A phenylalanine sits exposed in one of the target's loops, and much of the starting binder gathers around it: a flat, greasy ring bordered by polar loop residues. The target is 8-oxo-dGTP diphosphatase from the alpha proteobacterium HIMB59, possibly a single domain of it. Enzymes of this name clear oxidized guanine nucleotides before they can be built into DNA. The binder is a nanobody, a single antibody domain that makes contact largely through three loops, CDR1 to CDR3. All structures here were modelled, and whether each change helped or hurt binding was likewise computed, never measured.

Target sequence: MLEQRTNNLPKVVVGGLIYQNKKILICQRKEEGDHPLKWEFPGGKLKDAENNQEALKRELKEELNIEINEIFFFDEYLYEYKKLSKNLKLVFFQIFQFDGELQNKVHQQLKWIDISKLGDYDFLEGDLKIINKLMNNDSNI

Starting nanobody sequence: QVQLVETGGGLVQPGGSLRLSCTASGFTFSEAIMTWYRQAPGKQRELVAVILPNPSNTNYTDSVRGRFTISRDNTKNMVYLQMNSLKPEDTAVYYCNVNGKDSWGQGTQVTVSS

Backbone model:
């Protein structure tokens, strides 16, 4: 009973929306593995006993060699990748400062781009909600 | 060339309110992400609030959420911080800043004391 309920819980994935000089950092996945060459935001799954902040700090150190302190909740939602039988809870945070020199440790490439250009990149399907929210929030009123 | 001038600080009792202002020059203000930081004695400077070029897009650290409101006036190149329900732990020098720039004004002192 309890084990079956636990197996139905979505995996939690945290993502970082990192801003610098009016640009946002986007990352391209490598050719190997799931979703080859798709664009994403840096981050990853929670490990045992981690909260969202601990996971994001660890992932950004591992992937980008940066230290972050303050994170700011942006959005969260469920997403299912049916072909892969993945059921995820995606949680995104905004990051406006970091320490260290950014290093590409795991991705095909990194880019700093204007938010208005996010639509030019082939993002993971699960991230499209965030892309749309970022682009709508960037419009001047 | 970036210049930031913070004003509006002062001494206030717990539960009181203050409104900080920041006059900005030397960059295209309407396109900038503007921030408020604070630094308490003996502590590191911490980010408190952020406002993107779209003024409806704001965010706050948890300790001030619901009490502080950041706003901007792109016609006057000004950013504001309305601070309500002030607590002694809000005592600090407050600085505005442009995201991604290492250029700081003198700040404005906020002291919350009975």
């Amino acid at each position: 009973m309890l084990e079956q309920r636990t197996n139905n819980l979505p995996k939690v994935v945290v993502g970082g929306l990192i801003y610098q000089n009016k640009k946002i950092l986007i990352c391209q996945r490598k050719e190997e593995g799931d979703h080859p060459l798709k664009w994403e935001f840096p981050g990853g799954k929670l490990k045992d006993a981690e909260n969202n902040q601990e996971a994001l700090k660890r992932e950004l150190k591992e992937e980008l060699n940066i230290e972050i302190n303050e994170i700011f909740f942006f959005d969260e939602y469920l997403y299912e990748y049916k072909k892969l039988s993945k059921n995820l809870k995606l949680v995104f945070f905004q990051i406006f400062q970091f320490d260290g020199e950014l290093q590409n440790k795991v991705h095909q490439q990194l880019k700093w781009i204007d938010i208005s250009k996010l639509g030019d990149y082939d993002f993971l399907e699960g991230d499209l909600k965030i892309i749309n929210k970022l682009m709508n929030n960037d419009s001047n009123i | 060339q970036v210049q930031l001038v913070e004003t509006g600080g002062g001494l206030v009792q717990p539960g009181g309110s203050l409104r900080l202002s920041c006059t900005a020059s030397g960059f295209t203000f309407s396109e900038a992400i503007m921030t408020w930081y604070r630094q308490a004695p003996g502590k590191q400077r911490e980010l408190v609030a952020v406002i993107l070029p779209n003024p409806s897009n704001t965010n706050y650290t948890d300790s001030v959420r619901g009490r502080f409101t950041i706003s901007r006036d792109n016609t006057k190149n000004m950013v504001y911080l309305q601070m309500n329900s002030l607590k002694p732990e809000d005592t600090a020098v407050y600085y505005c800043n442009v995201n991604g720039k290492d250029s700081w004004g003198q700040g404005t002192q906020v002291t919350v004391s009975s």

Numbering ran sequentially along each chain, not by an antibody scheme. The phenylalanine was the target's Phe96. In the starting model, the binder's Ile33 (CDR1), Leu47 (framework), and Val50 and Leu52 (both CDR2) all packed against it, while Asn99 (CDR3) hydrogen-bonded to its backbone. Around this center, the binder's Glu31 formed a salt bridge with the target's Lys22, and its Asn59 reached the strand residues Phe72, Phe73 and Gln94. Asn54 touched Asn137 at the far edge. One feature looked awkward: the binder's Glu46 lay near the target's Glu70, two negative charges close together. This starting design was the first reference.

The first variant carried serine in place of Pro53, in CDR2. The proline had made no steady contact with the target. The swap is predicted to boost binding, and it was carried into the reference. Ser53 made no steady contact either, but its neighborhood changed: Val50 now also packed on Phe72, and Asn57 hydrogen-bonded to the backbone of Asn137. Tyr37 lost its hydrogen bond to Gln97, and Leu47 its packing on Phe96. Proline is more rigid than serine, so a freer loop may have helped, though the contacts alone do not settle it.

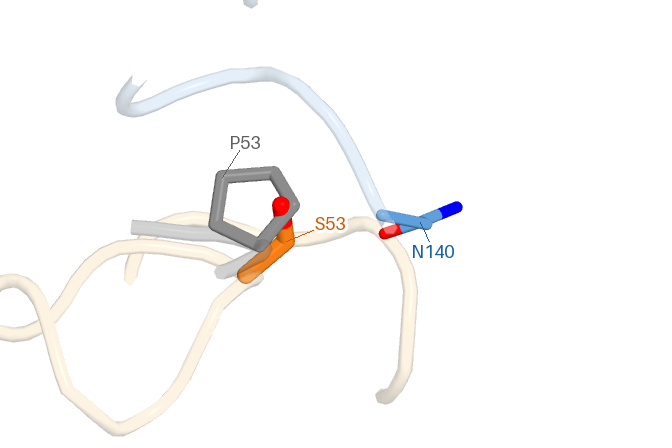
Serine in place of Pro53, with the new side chain in orange, the old one in gray and the target's Asn140 in blue. In every panel, a dashed line is a polar contact in that particular model; the text follows the consensus of the predictions, so the two can differ.

Next came asparagine in place of Gly100, in CDR3. The glycine, which has no side chain, had only grazed the target's Asn21. This variant is predicted to diminish binding, so the reference kept its glycine. Asn100 did find partners, hydrogen-bonding to the backbone of Tyr19 and packing on Gln20. The new contacts therefore do not explain the loss; possibly the added bulk cost more than they returned.

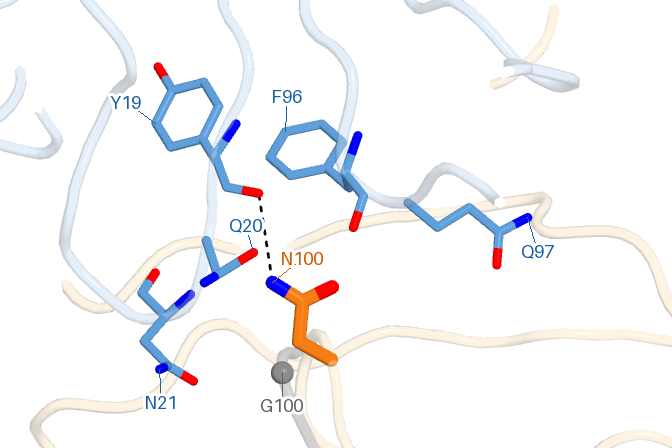
Close-up of asparagine in place of Gly100, with the target's Tyr19, Gln20, Asn21, Phe96 and Gln97.

The following variant had aspartate in place of Asn59, at the end of CDR2. The asparagine packed on Phe72 and hydrogen-bonded both to the backbone of Phe73 and to Gln94. The swap is predicted to diminish binding strongly, and it was dropped. The model no longer settled on a trustworthy placement, so there were no new contacts to read. The two side chains are nearly the same size, which makes the added negative charge the likely culprit.

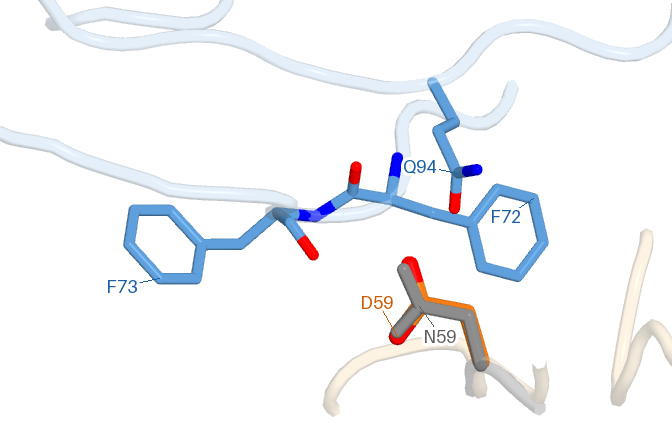
Aspartate in place of Asn59, laid onto the earlier design's pose, with the target's Phe72, Phe73 and Gln94.

Valine in place of Ile33 trimmed a single carbon from a CDR1 side chain that had packed on both Tyr19 and Phe96. The variant is predicted to diminish binding, and the isoleucine stayed. Val33 still packed on Phe96 but no longer on Tyr19. The shorter side chain probably could not cover both rings.

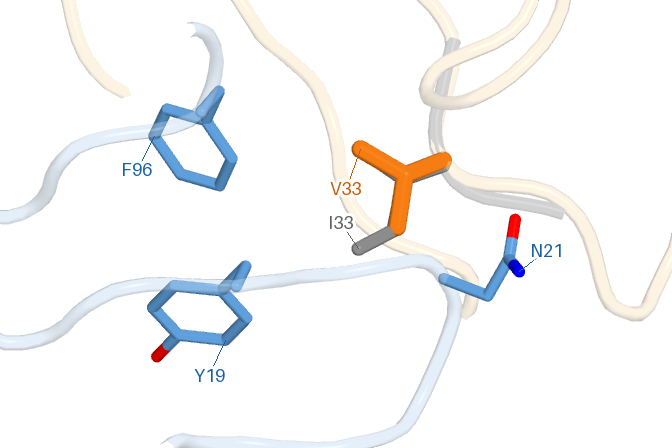
Close-up of valine in place of Ile33, with the target's Tyr19, Asn21 and Phe96.

Attention then moved to Val50, in CDR2, which lay against Phe72 and Phe96. Here the swap was tyrosine in place of Val50. It is predicted to diminish binding strongly, and the reference did not change. No reliable arrangement of the two proteins emerged, leaving nothing to compare contact by contact. Tyrosine is much larger than valine, so crowding is a reasonable suspicion.

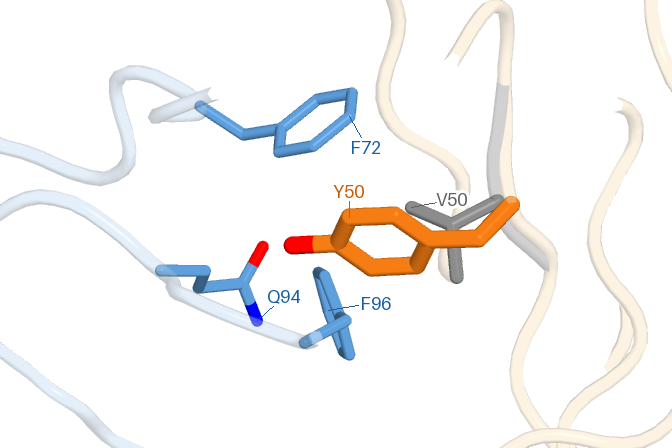
Tyrosine in place of Val50, laid onto the earlier design's pose, with the target's Phe72, Gln94 and Phe96.

The same kind of change was made two residues along: tyrosine in place of Leu52. In the reference this CDR2 leucine packed on Tyr19 and Phe96. This variant, too, is predicted to diminish binding by a wide margin, and Leu52 was retained. Again the modelled pose could not be trusted. Tyrosine is aromatic but also bulkier and more polar than leucine, and either difference may have mattered.

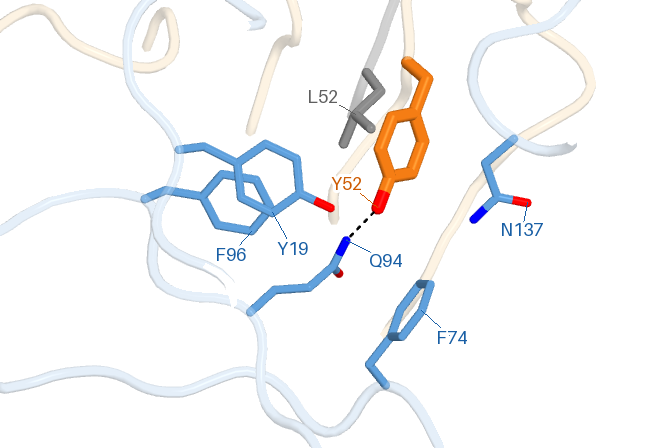
Close-up of tyrosine in place of Leu52, with the target's Tyr19, Phe74, Gln94, Phe96 and Asn137.

Isoleucine in place of Asn57 exchanged a polar CDR2 side chain for a greasy one. Asn57 had packed on Asn137 and hydrogen-bonded to its backbone. The swap is predicted to boost binding, and Ile57 joined Ser53 in the reference. It gave up Asn137 and packed instead on Phe74 and Leu134. Elsewhere, Tyr37 regained its hydrogen bond to Gln97 and Leu47 its packing on Phe96, while Val50 and Thr61 came away from Phe72. A hydrophobic side chain suits a phenylalanine and a leucine, which probably outweighed the lost hydrogen bond.

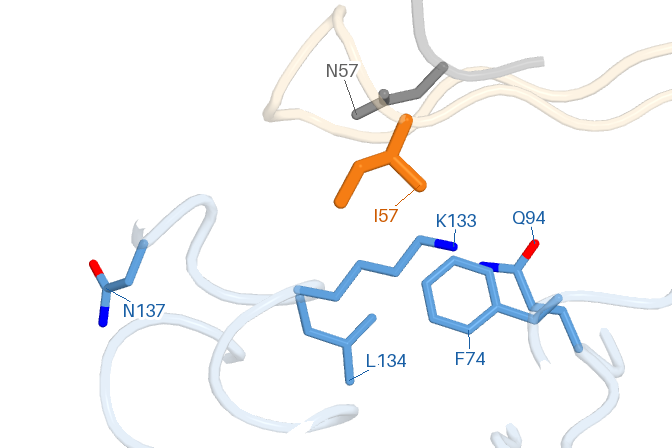
Close-up of isoleucine in place of Asn57, with the target's Phe74, Gln94, Lys133, Leu134 and Asn137.

With that background changed, asparagine in place of Gly100 was tried again. The glycine still only brushed Asn21. This time the variant is predicted to diminish binding strongly, and glycine remained. Asn100 now packed on Gln97 and hydrogen-bonded to the backbone of Phe96, and Asn99 packed on Asn21 and Lys22. In exchange, Ile33 and Leu52 both lost their packing on Phe96. Polar contacts had been gained at the expense of greasy ones, a plausible reason for the drop.

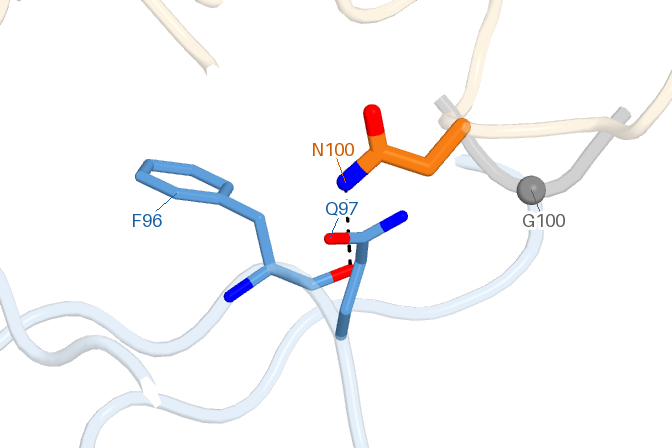
Asparagine in place of Gly100, with the old binder laid onto the new pose and the target's Phe96 and Gln97 drawn.

Leu52, still packed on Tyr19 and Phe96, was revisited with a smaller, charged side chain: aspartate in place of Leu52. The swap is predicted to diminish binding strongly, and it was not kept. Asp52 made only slight contact with Lys22 and Phe96, and the whole binder shifted on the target. Glu31 lost its salt bridge with Lys22, and Ile33 its packing on Tyr19. A negative charge is a poor substitute for leucine against two aromatic rings, which likely weighed more than the nearby lysine could repay.

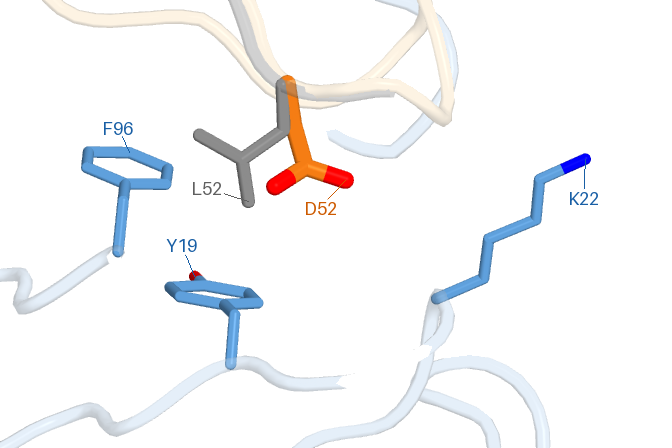
Aspartate in place of Leu52, with the old binder laid onto the new pose and the target's Tyr19, Lys22 and Phe96 drawn.

Gly100 then received a far larger side chain, arginine in place of Gly100, at the spot where the glycine barely met Asn21. This variant is predicted to diminish binding strongly, so the reference stood. No dependable pose was found. A long, charged side chain probably had nowhere comfortable to go.

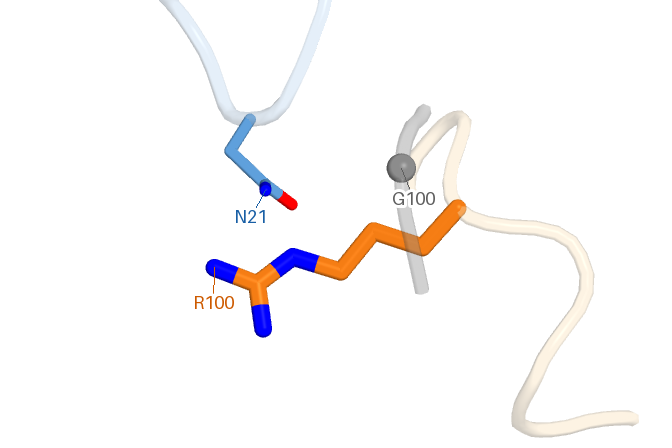
Arginine in place of Gly100, laid onto the earlier design's pose, with the target's Asn21.

Tyrosine in place of Asn54 altered the tip of CDR2. By this stage Asn54 had only light contact with Leu134 and Asn136. The swap is predicted to diminish binding strongly, and asparagine was kept. Tyr54 held no steady contact with the target, while the backbone of Leu47 gained a hydrogen bond to Glu70. Losing such light contacts hardly accounts for so large a drop; the bulk of tyrosine may have disturbed the loop.

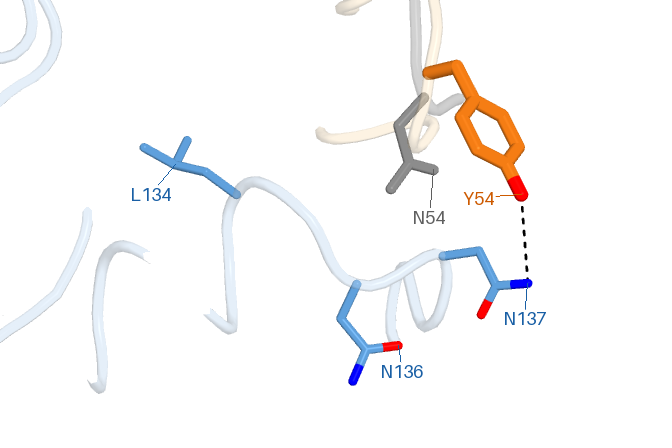
Close-up of tyrosine in place of Asn54, with the target's Leu134, Asn136 and Asn137.

Position 57 returned with threonine in place of Ile57, testing a side chain that is smaller and more polar than the isoleucine packed on Phe74 and Leu134. The variant is predicted to diminish binding strongly, and Ile57 held its place. Thr57 packed on Asn137 instead. Val50 regained Phe72, and Leu47 gained contacts with Glu70, yet these did not compensate. The lost greasy packing is the likeliest reason.

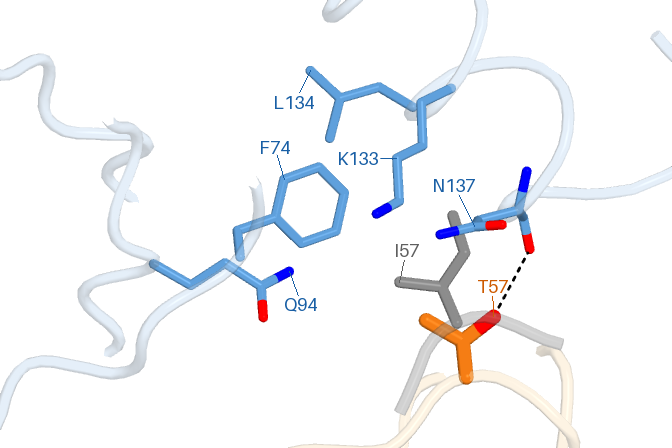
Close-up of threonine in place of Ile57, with the target's Phe74, Gln94, Lys133, Leu134 and Asn137.

In CDR3, the next variant had leucine in place of Asn99. The asparagine's contribution had been a hydrogen bond to the backbone of Phe96. The swap is predicted to boost binding, and Leu99 entered the reference alongside Ser53 and Ile57. The new side chain packed on Phe96 itself. Ile33 and Leu52 no longer did, though both still packed on Tyr19, and Tyr37 came away from Gln97. Leucine's greasy side chain probably suits the phenylalanine ring better than a polar amide does.

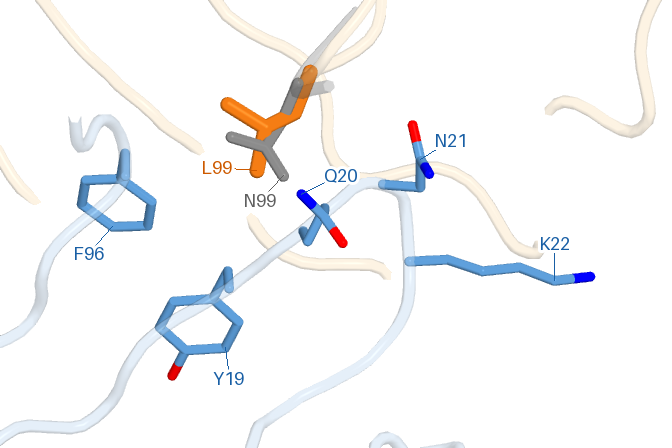
Close-up of leucine in place of Asn99, with the target's Tyr19, Gln20, Asn21, Lys22 and Phe96.

Alanine in place of Ser56 removed a small polar group from CDR2, where the serine had skimmed Asn136 and Asp138. Binding is predicted to be essentially unchanged, and the serine was left in. Ala56 lightly touched Asn137, and Ile57 packed on Lys133 rather than Leu134. A residue with so little contact probably had little to lose.

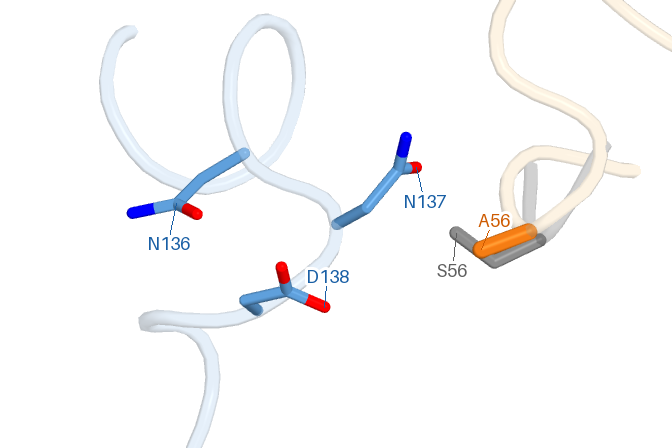
Close-up of alanine in place of Ser56, with the target's Asn136, Asn137 and Asp138.

Methionine in place of Val50 put a longer, still hydrophobic side chain where valine packed on Phe96. The variant is predicted to diminish binding strongly, and Val50 survived. Once more the model reached no pose worth reading. Since methionine is as greasy as the site would seem to want, its extra length is the likelier problem.

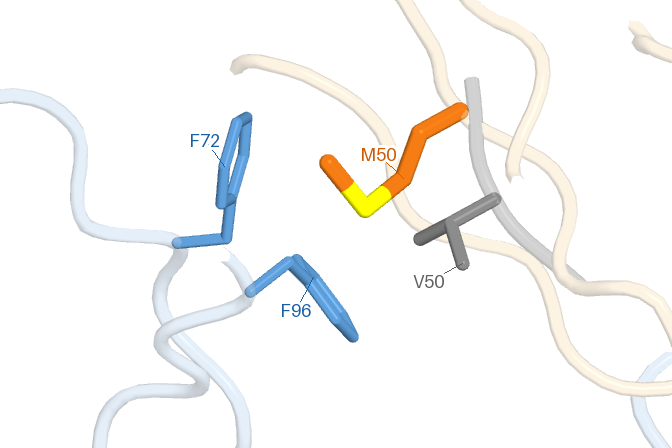
Close-up of methionine in place of Val50, with the target's Phe72 and Phe96.

Asn59, still packed on Phe72 and hydrogen-bonded to Gln94 and the backbone of Phe73, was tested with a large aromatic: tyrosine in place of Asn59. The swap is predicted to diminish binding strongly, and it was set aside. Its placement was too uncertain to interpret. Tyrosine is much bigger than asparagine and lacks its amide, so it probably could not fill the same role.

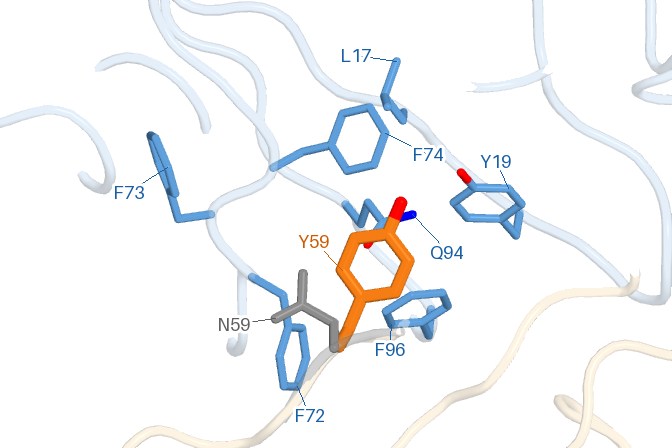
Tyrosine in place of Asn59, laid onto the earlier design's pose, with the target's Leu17, Tyr19, Phe72, Phe73, Phe74, Gln94 and Phe96.

Valine in place of Ile33 was then repeated on the newer background, where the isoleucine packed only on Tyr19. The variant is predicted to diminish binding strongly, so isoleucine remained. Val33 kept no steady contact, and the binder's pose shifted. As before, the shorter side chain probably failed to reach Tyr19.

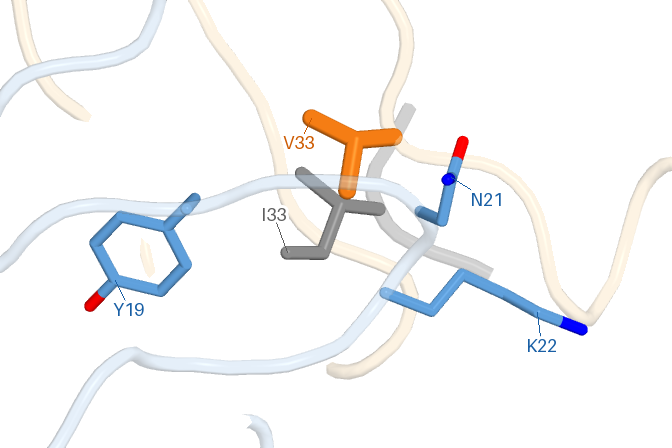
Close-up of valine in place of Ile33 on the later reference, with the target's Tyr19, Asn21 and Lys22.

The last variant carried phenylalanine in place of Leu99, offering an aromatic ring where leucine packed on Phe96. It is predicted to diminish binding strongly, and Leu99 was retained. Phe99 packed on Tyr19, Gln20 and Phe96, more residues than leucine had met, so the contacts do not explain the fall. The larger ring may simply have fitted badly.

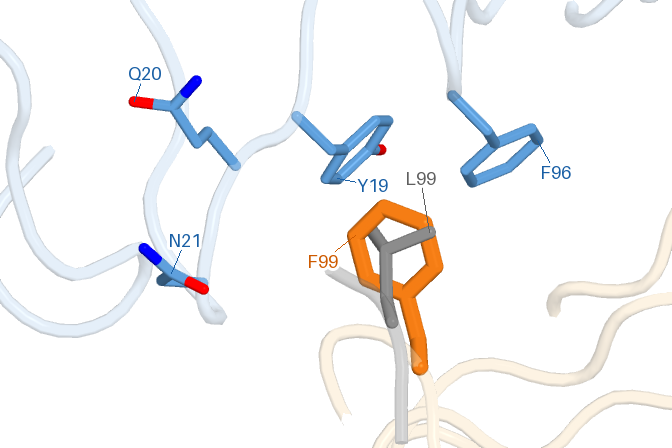
Close-up of phenylalanine in place of Leu99, with the target's Tyr19, Gln20, Asn21 and Phe96.

The best design was therefore the reference carrying Ser53, Ile57 and Leu99, predicted to bind far better than the starting nanobody.

Final nanobody sequence: QVQLVETGGGLVQPGGSLRLSCTASGFTFSEAIMTWYRQAPGKQRELVAVILSNPSITNYTDSVRGRFTISRDNTKNMVYLQMNSLKPEDTAVYYCNVLGKDSWGQGTQVTVSS

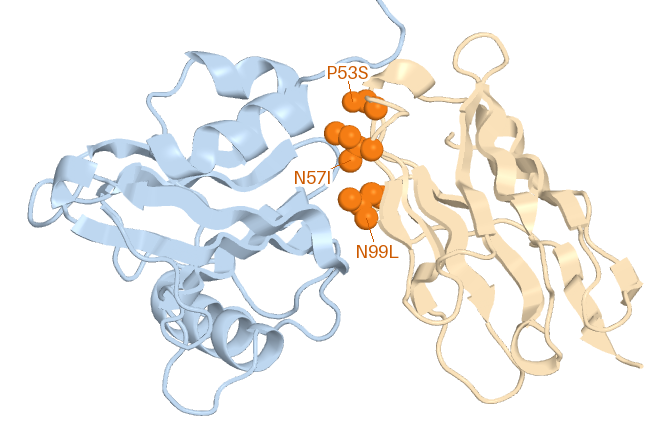
The whole final complex, with the target in pale blue, the binder in pale orange and the side chains that differ from the start as orange spheres.

Taken together, the predictions favor a binder that lays compact, greasy side chains over the target's aromatic residues and keeps a few well-placed polar contacts around them. Position 99 wanted leucine against Phe96: asparagine and phenylalanine were both predicted to be weaker. Position 57 wanted isoleucine against Phe74 and Leu134, ahead of asparagine or threonine. Position 33 favored the full length of isoleucine to reach Tyr19, and position 52 favored leucine over either tyrosine or aspartate. Position 50 seemed to have room for valine but not for tyrosine or methionine.

Polarity still had its place. Asn59, meeting Phe72, Phe73 and Gln94, could be replaced by neither aspartate nor tyrosine without a large predicted loss. Glu31 held its salt bridge with Lys22 in the final model, and Leu47 packed on Phe72 and Phe96, but neither was ever varied, so their importance is an inference from contacts alone.

What to avoid follows from the same comparisons: side chains at position 100, where glycine was favored over asparagine and arginine; tyrosine at position 54; and extra bulk or charge in the tightly packed middle of CDR2. Position 56 tolerated alanine. Serine was favored over proline at position 53 without touching the target, a reminder that a loop residue can matter through its neighbors, and that contacts do not explain every prediction.